The target is an RCK N-terminal domain-containing protein from Haladaptatus.

Target sequence: MSQPWKDTINDARQTGNPDTCIIGGDYVGHEIANRLVNKGVSVALVDTMPPSDPPPELTVHCGASLGLTELRRVNIHEGTTILSVCPEDGVNLLMAQLARTQFGVDRVIARVNDPRRVTAFKDLNIETVDAAAALGRLITERW

Starting binder, a nanobody numbered sequentially rather than by an antibody scheme: EVQLVESGGGVVQPGGSLRLSCVASRISISGRFFAWYRQTPGNQRDWLATILDSGTAFYADSVKGRFTVSRDNAKNTVYLQMNSLRPEDTALYYCRDFDEDYWGQGTLVTVSS

Predicted structure:
Amino acid sequence: MSQPWKDTINDARQTGNPDTCIIGGDYVGHEIANRLVNKGVSVALVDTMPPSDPPPELTVHCGASLGLTELRRVNIHEGTTILSVCPEDGVNLLMAQLARTQFGVDRVIARVNDPRRVTAFKDLNIETVDAAAALGRLITERW
Amino acid sequence: EVQLVESGGGVVQPGGSLRLSCVASRISISGRFFAWYRQTPGNQRDWLATILDSGTAFYADSVKGRFTVSRDNAKNTVYLQMNSLRPEDTALYYCRDFDEDYWGQGTLVTVSS
Repeated sequence: MSQPWKDTINDARQTGNPDTCIIGGDYVGHEIANRLVNKGVSVALVDTMPPSDPPPELTVHCGASLGLTELRRVNIHEGTTILSVCPEDGVNLLMAQLARTQFGVDRVIARVNDPRRVTAFKDLNIETVDAAAALGRLITERW
Repeated sequence: EVQLVESGGGVVQPGGSLRLSCVASRISISGRFFAWYRQTPGNQRDWLATILDSGTAFYADSVKGRFTVSRDNAKNTVYLQMNSLRPEDTALYYCRDFDEDYWGQGTLVTVSS
């Protein structure tokens, strides 16, 4: 009936080596994944809440938690861009550092949810997106 | 007003150890991120270590394996344990609270042969 090893084979075939790996973020992560897939980017998404109807081009890795074990199931390599986009700043910082130290990733972009913490990311030379500033700018453009 | 007071600095021989303390007043350190920095005269502050509210810690390459940051929320204190000290570790050491953008006044560490 089901072939558990088939899922592993399909993941390897689909992902190859992804151009971008998105870590967490629930609906934010899903939105980023859809936008990048529509641009023809090879995308892997790692999250605890997978999208209900992902595009067939998107590789989804669902885990009970976010950590090194979950990242190792993705074919991350030094050329992969990591997008760490969880609602928890500490998780984003940890995932960014694990990606660099364990996989040699050159580029990580981290969502910073509390702007007072931006320096903690910059101390580690992690490129940031200030979520409050970005959302505030977009909302006030409609006002 | 909120204060961060560093202590534990002093003179130590190469290879020695020191433990720095950063005591917070009028705030709880629970839920906050803290970092240690150091500065030599004429230079910018160098980042050394960050500790998250969870207790997870990150280190600059220059101190990894020699320095350990820790926190004791009950004592409202952040620590920097410094082992295998070298002359280049001589500096003024600061702690920082990211959530209130506060710095301590610093504590001097001198490593001399």

Every structure and every effect of a swap is inferred from computational prediction, not measured.

The first step is F98M in the binder's CDR3, where the phenylalanine rests against the target's helical T119 and A120. The prediction for F98M: a much worse binder. Methionine retains only A120, the pose shifts, and binder G31 and Y37 lose their hydrogen bonds to target R117 and D123, respectively. A flexible chain probably supports this patch less well than a flat ring.

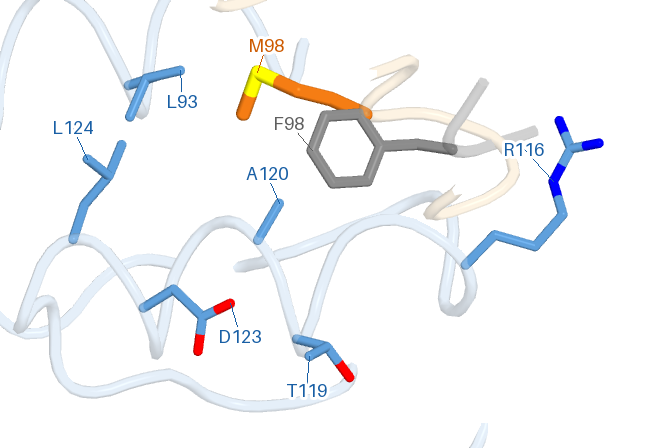
F98M beside target T119, A120 and D123, with the old side chain gray, the new one orange and target residues blue. In every panel, a dashed line is a polar contact in that particular model; a bond that most other predictions lack is treated as absent in the text.

R96Q replaces a CDR3 arginine that lies against target T119. The R96Q variant is predicted to lose much of its affinity. It has no reliable pose, so any need for arginine's length or charge is conjecture.

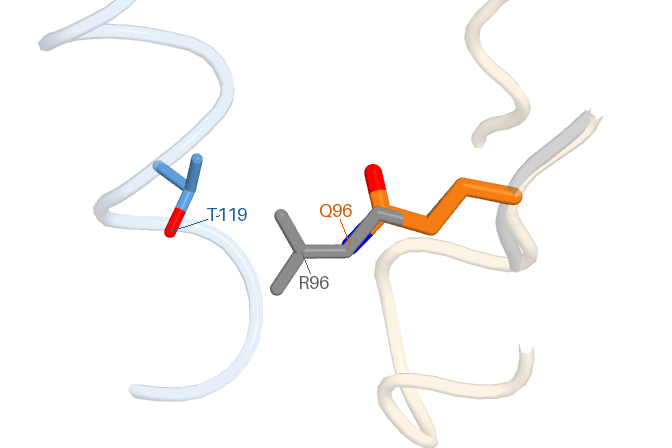
R96Q near target T119, overlaid on the parent's pose.

G31D+F33I+R96H+D99V changes both CDR1 and CDR3. The backbone of binder G31 hydrogen-bonds to target R117, F33 contacts target D89 and R117, and R96 meets target T119. Binder D99, though close to the target's like-charged D114, makes a backbone hydrogen bond with its R116 and a salt bridge with its R117. Swapping in this set is expected to leave a far weaker binder. No convincing complex emerges, and the swaps' individual effects cannot be separated here.

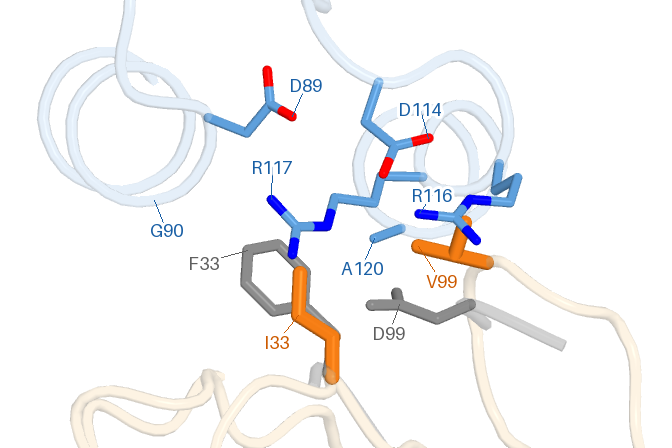
D99V and F33I on the parent's pose, near target D89, D114, R116 and R117.

F98D puts an acid in place of the ring covering target T119 and A120. Carrying F98D, the binder forms a predicted interaction weaker than that of the parent sequence. The aspartate pairs with target R117, while binder D99 loses its backbone hydrogen bond to target R116. The new salt bridge apparently cannot repay the lost packing.

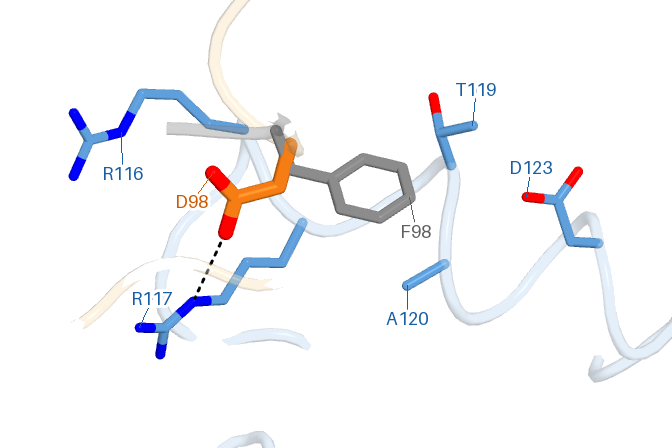
F98D with target R116, R117, T119 and A120.

The next step applies F33I alone, at the CDR1 ring touching target D89 and R117. The computed result: a much worse binder. Its placement is uncertain, but a branched aliphatic residue may lack the broad face needed to lie along these side chains.

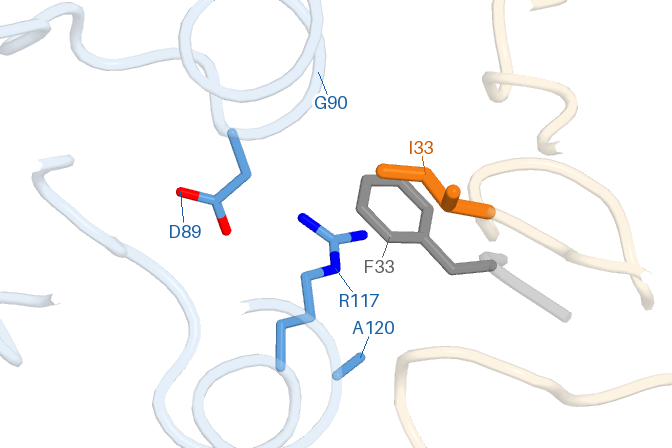
F33I with target D89, G90, R117 and A120.

T50V exchanges a hydroxyl for a methyl at a CDR2 position that only grazes target D123. The T50V variant gains predicted affinity and becomes the parent sequence. Valine meets target L124, and in a shifted pose binder F33, W47 and T56 reach target G90, Q97 and L94, respectively. The hydrogen bonds from binder G31 and Y37 are lost, so improved nonpolar packing plausibly outweighs them.

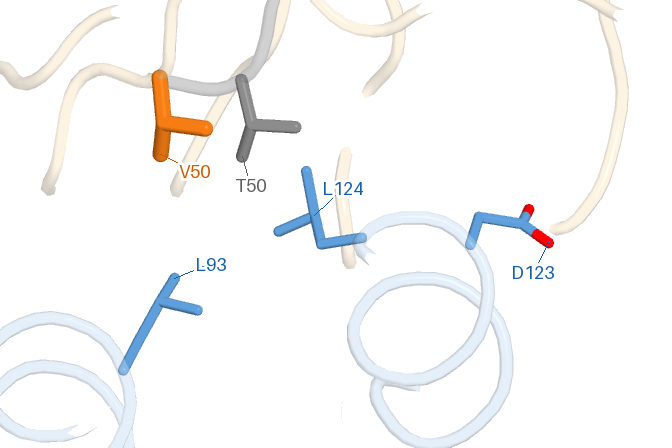
T50V with target L93, D123 and L124.

F58N alters the CDR2 ring that spans L93, L94 and Q97 on a target helix. Swapping in F58N is predicted to weaken binding greatly. Asparagine keeps only Q97, and binder V50 parts from target L124. A small polar amide is probably a poor cover for these leucines.

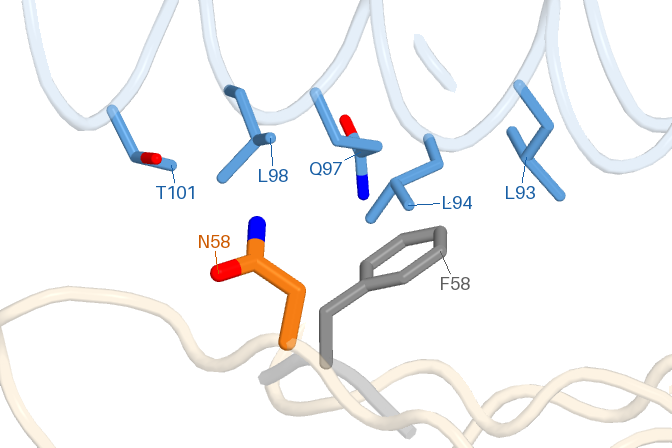
F58N with target L93, L94 and Q97.

L52N replaces the CDR2 leucine seated over target G90. With L52N, the modelled interaction is far weaker than that of the parent sequence. No dependable pose results. Glycine leaves the helix surface open, and burying an unpaired amide there could be costly.

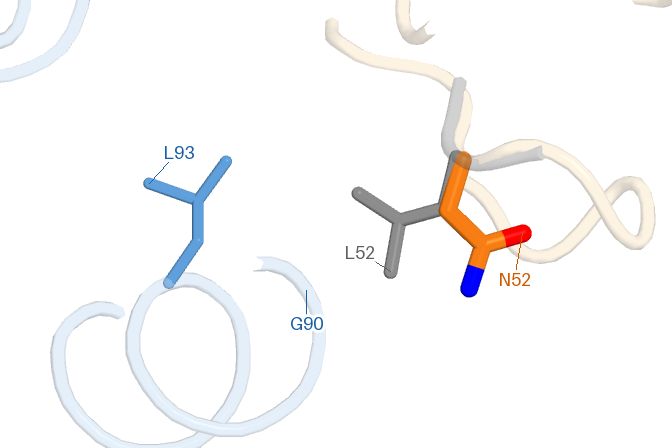
L52N superimposed on the parent's pose, near target G90 and L93.

F33S changes the ring that now contacts target D89, G90 and R117. The prediction for F33S: a much worse binder. As with isoleucine, the binder finds no clear placement, suggesting that this position needs a large aromatic surface.

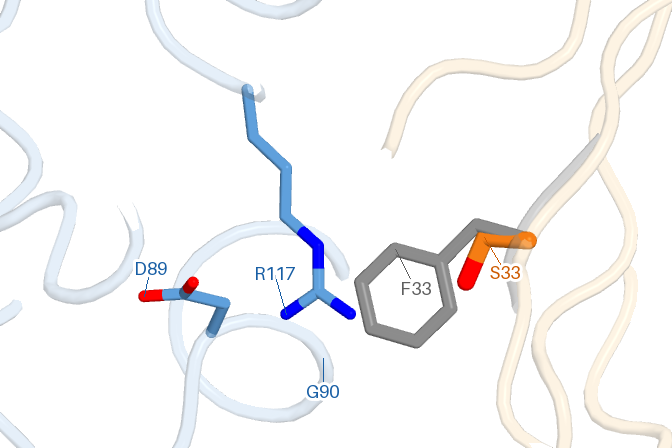
F33S laid onto the parent's pose, with target D89, G90 and R117.

In L52Y+Y59W+R96Q+D101F, the old leucine contacts target G90 and the tyrosine skims target Q97. The arginine, in this parent, touches target A120 and pairs with target D123, while the aspartate has no lasting partner. This variant loses a great deal of predicted affinity. The binder repositions, with Y52 on target L94, W59 brushing target L124, F101 on target R116 and R117, and Q96 disengaged. Binder F33 leaves target D89 and R117. R96Q, already harmful alone, may contribute.

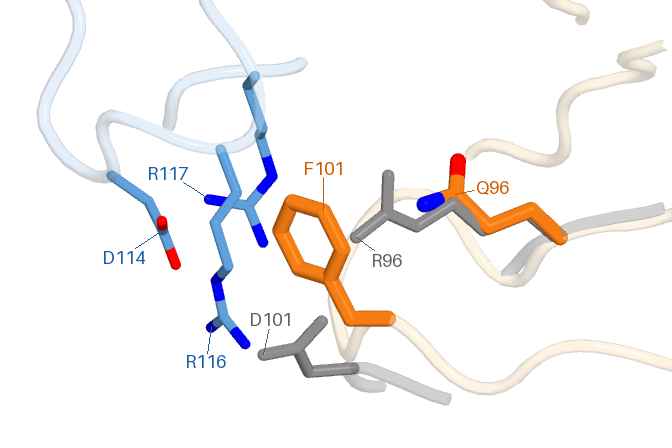
D101F and R96Q near target D114, R116 and R117, with the parent binder laid onto the new pose.

F33W enlarges the ring lying on target D89, G90 and R117. Swapping in F33W is expected to give a stronger binder, and it joins T50V in the parent sequence. Tryptophan keeps those contacts and adds target L93, A120 and F121, so the indole likely bridges the two helical stretches more fully. Binder G31 and Y37 recover their hydrogen bonds, although V50 and T56 give up their packing.

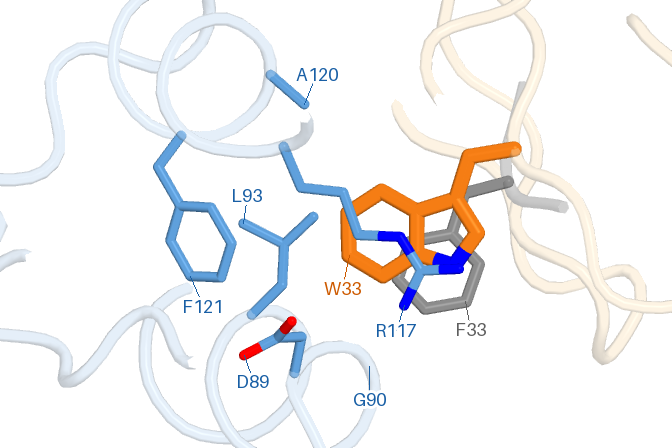
F33W among target D89, G90, L93, R117, A120 and F121.

V50Y+L52M+D99E+E100Y follows. Binder V50 scarcely reaches target A120, L52 covers target G90 and L93, D99 engages target R116 and R117, and E100 makes no stable contact. Carrying these swaps, the binder has a computed interaction much weaker than the parent's. Y50 hydrogen-bonds to target D123 and the backbone of T119, M52 keeps only target G90, and Y100 stays free. Binder E99 pairs with target R116, but neither it nor G31 holds target R117, a loss that may outweigh the added bonds.

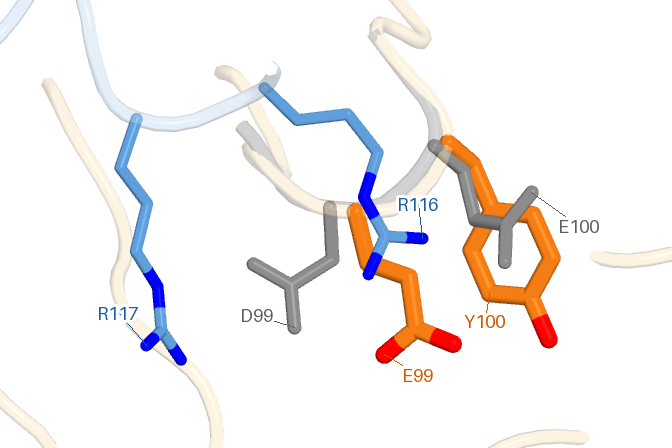
D99E and E100Y with target R116 and R117.

In R32N+F34M+F98Y+E100D, only F98 starts with steady contacts, on target T119 and A120. The modelled result: a better binder, and all four swaps enter the parent sequence. Y98 preserves the ring's packing and adds a hydrogen bond to target D123. Binder D100 lightly touches target R116, with which D99 gains a salt bridge, while N32 and M34 stay out of contact. The tyrosine hydroxyl is a plausible cause, but it is not tested alone.

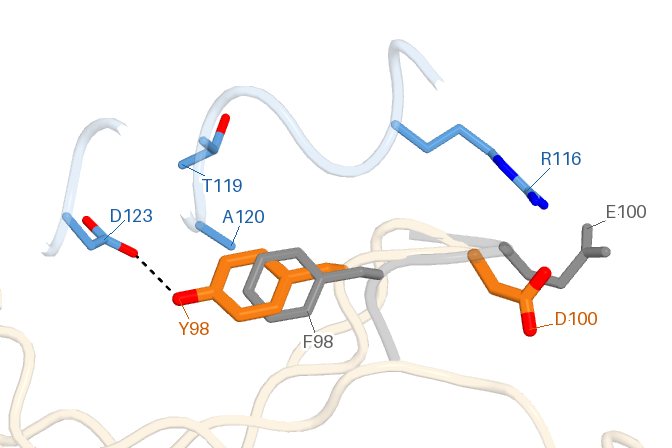
F98Y and E100D with target R116, T119, A120 and D123.

N32H changes a CDR1 residue with no regular partner on the target. The N32H variant roughly keeps its predicted affinity and is not retained. Histidine also makes no steady contact, which probably explains the tolerance.

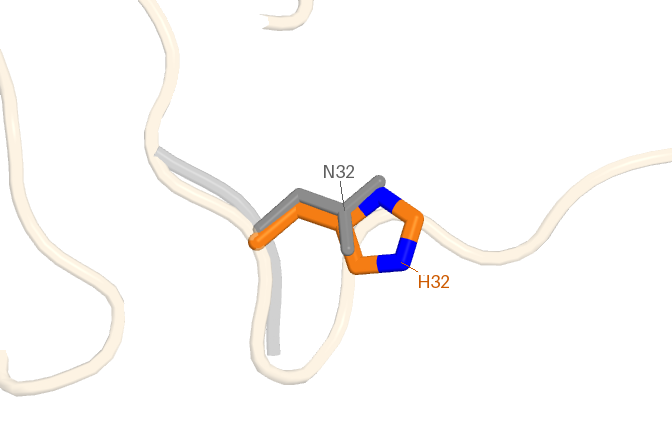
N32H, with no target residue near enough to draw.

F58L+R96P+D99V+D100A replaces the ring on target L93, L94, Q97 and L124, the arginine on target T119, the aspartate pairing with target R116 and R117, and its neighbor grazing R116. Swapping these in is predicted to leave a far weaker binder. The pose moves, L58 misses target L94, P96 and A100 are disengaged, and V99 merely rests against target R116. Lost salt bridges are a likely factor, and proline may also distort the loop.

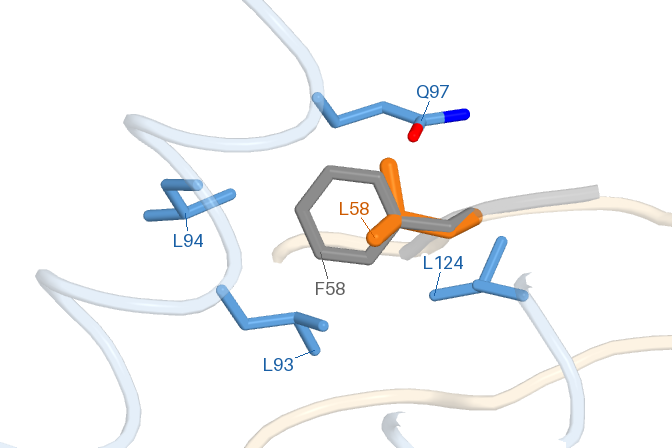
F58L with target L93, L94, Q97 and L124.

V50L lengthens a side chain now in marginal contact with target L124. Carrying V50L, the binder forms a predicted interaction that about matches the parent's, so valine stays. Leucine only brushes target L93, A120 and L124, and binder D99 loses its salt bridge to target R116. The extra bulk seems to fit without adding useful packing.

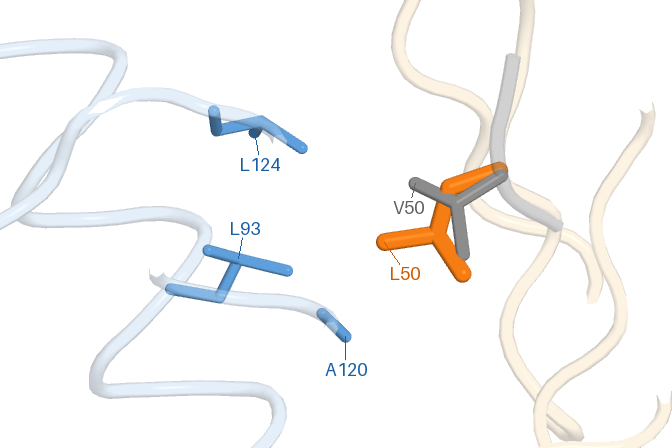
V50L with target L93, A120 and L124.

F58Y adds a hydroxyl to the ring on target L93, L94, Q97 and L124. The prediction for F58Y: essentially no change in binding, and phenylalanine stays. Tyrosine keeps all these partners except L94, suggesting that the shared ring does most of the work.

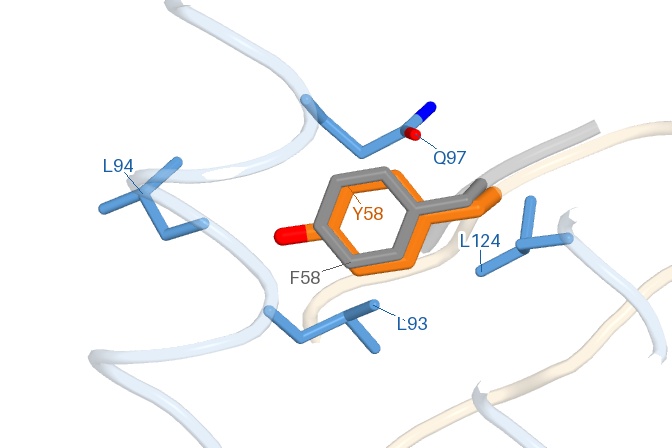
F58Y with target L93, L94, Q97 and L124.

In S28T+G31T+Y98F+D100H, the old serine has no steady contact and the glycine backbone bonds to target R117. The tyrosine engages target T119, A120 and D123, and the aspartate skims target R116. This variant loses predicted affinity and is set aside. Binder T28, T31 and H100 make no lasting contact, F98 holds only target A120, and D99 loses its salt bridge to target R116. The missing polar bonds may together explain the decline.

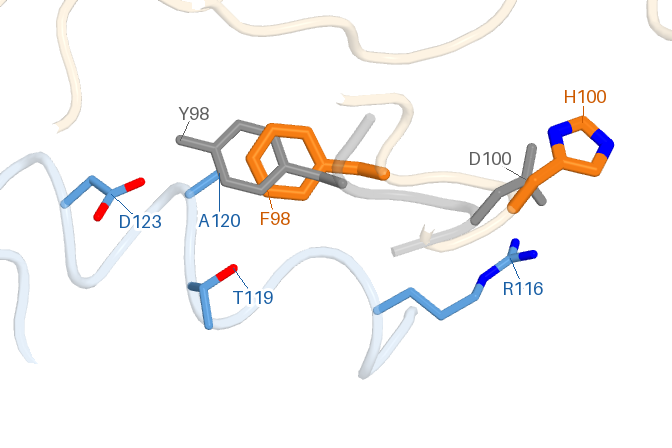
Y98F and D100H with target R116, T119, A120 and D123.

The best design carries R32N+F33W+F34M+T50V+F98Y+E100D. Its interface is confidently modelled, and it is predicted to bind far better than the starting nanobody.

Final sequence: EVQLVESGGGVVQPGGSLRLSCVASRISISGNWMAWYRQTPGNQRDWLAVILDSGTAFYADSVKGRFTVSRDNAKNTVYLQMNSLRPEDTALYYCRDYDDDYWGQGTLVTVSS

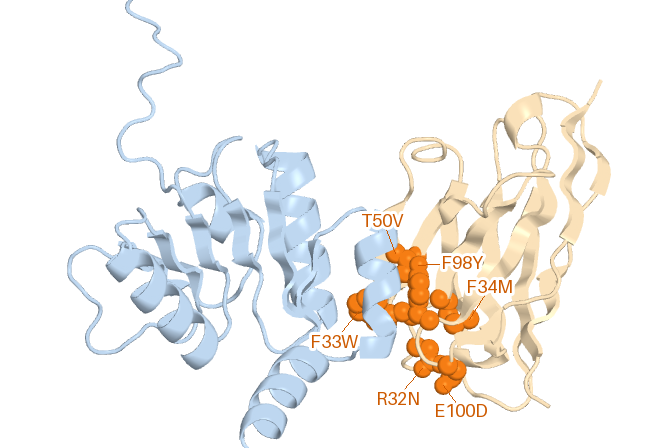
The final complex, with the target pale blue, the binder pale orange and side chains that differ from the start as orange spheres.

The predictions favor a binder that lays aromatic rings across the target's helical surface, formed by D89 to Q97 and R116 to L124. Binder position 33 does best with tryptophan, position 58 accepts phenylalanine or tyrosine, and position 98 prefers a ring, with tyrosine able to bond to target D123. Position 50 suits valine or leucine, and leucine remains the favored residue at 52.

Around this core, the predictions favor keeping binder R96 against target T119, D99 paired with target R116 and R117, and the G31 backbone bonded to target R117, although positions 31 and 99 change only in combinations. The binder's framework Y37 and W47 also contact target D123 but are never varied. The swaps to avoid are those that remove the rings at 33, 58 or 98, put asparagine at 52, or give up the arginine at 96, even when new salt bridges or hydrogen bonds appear in exchange.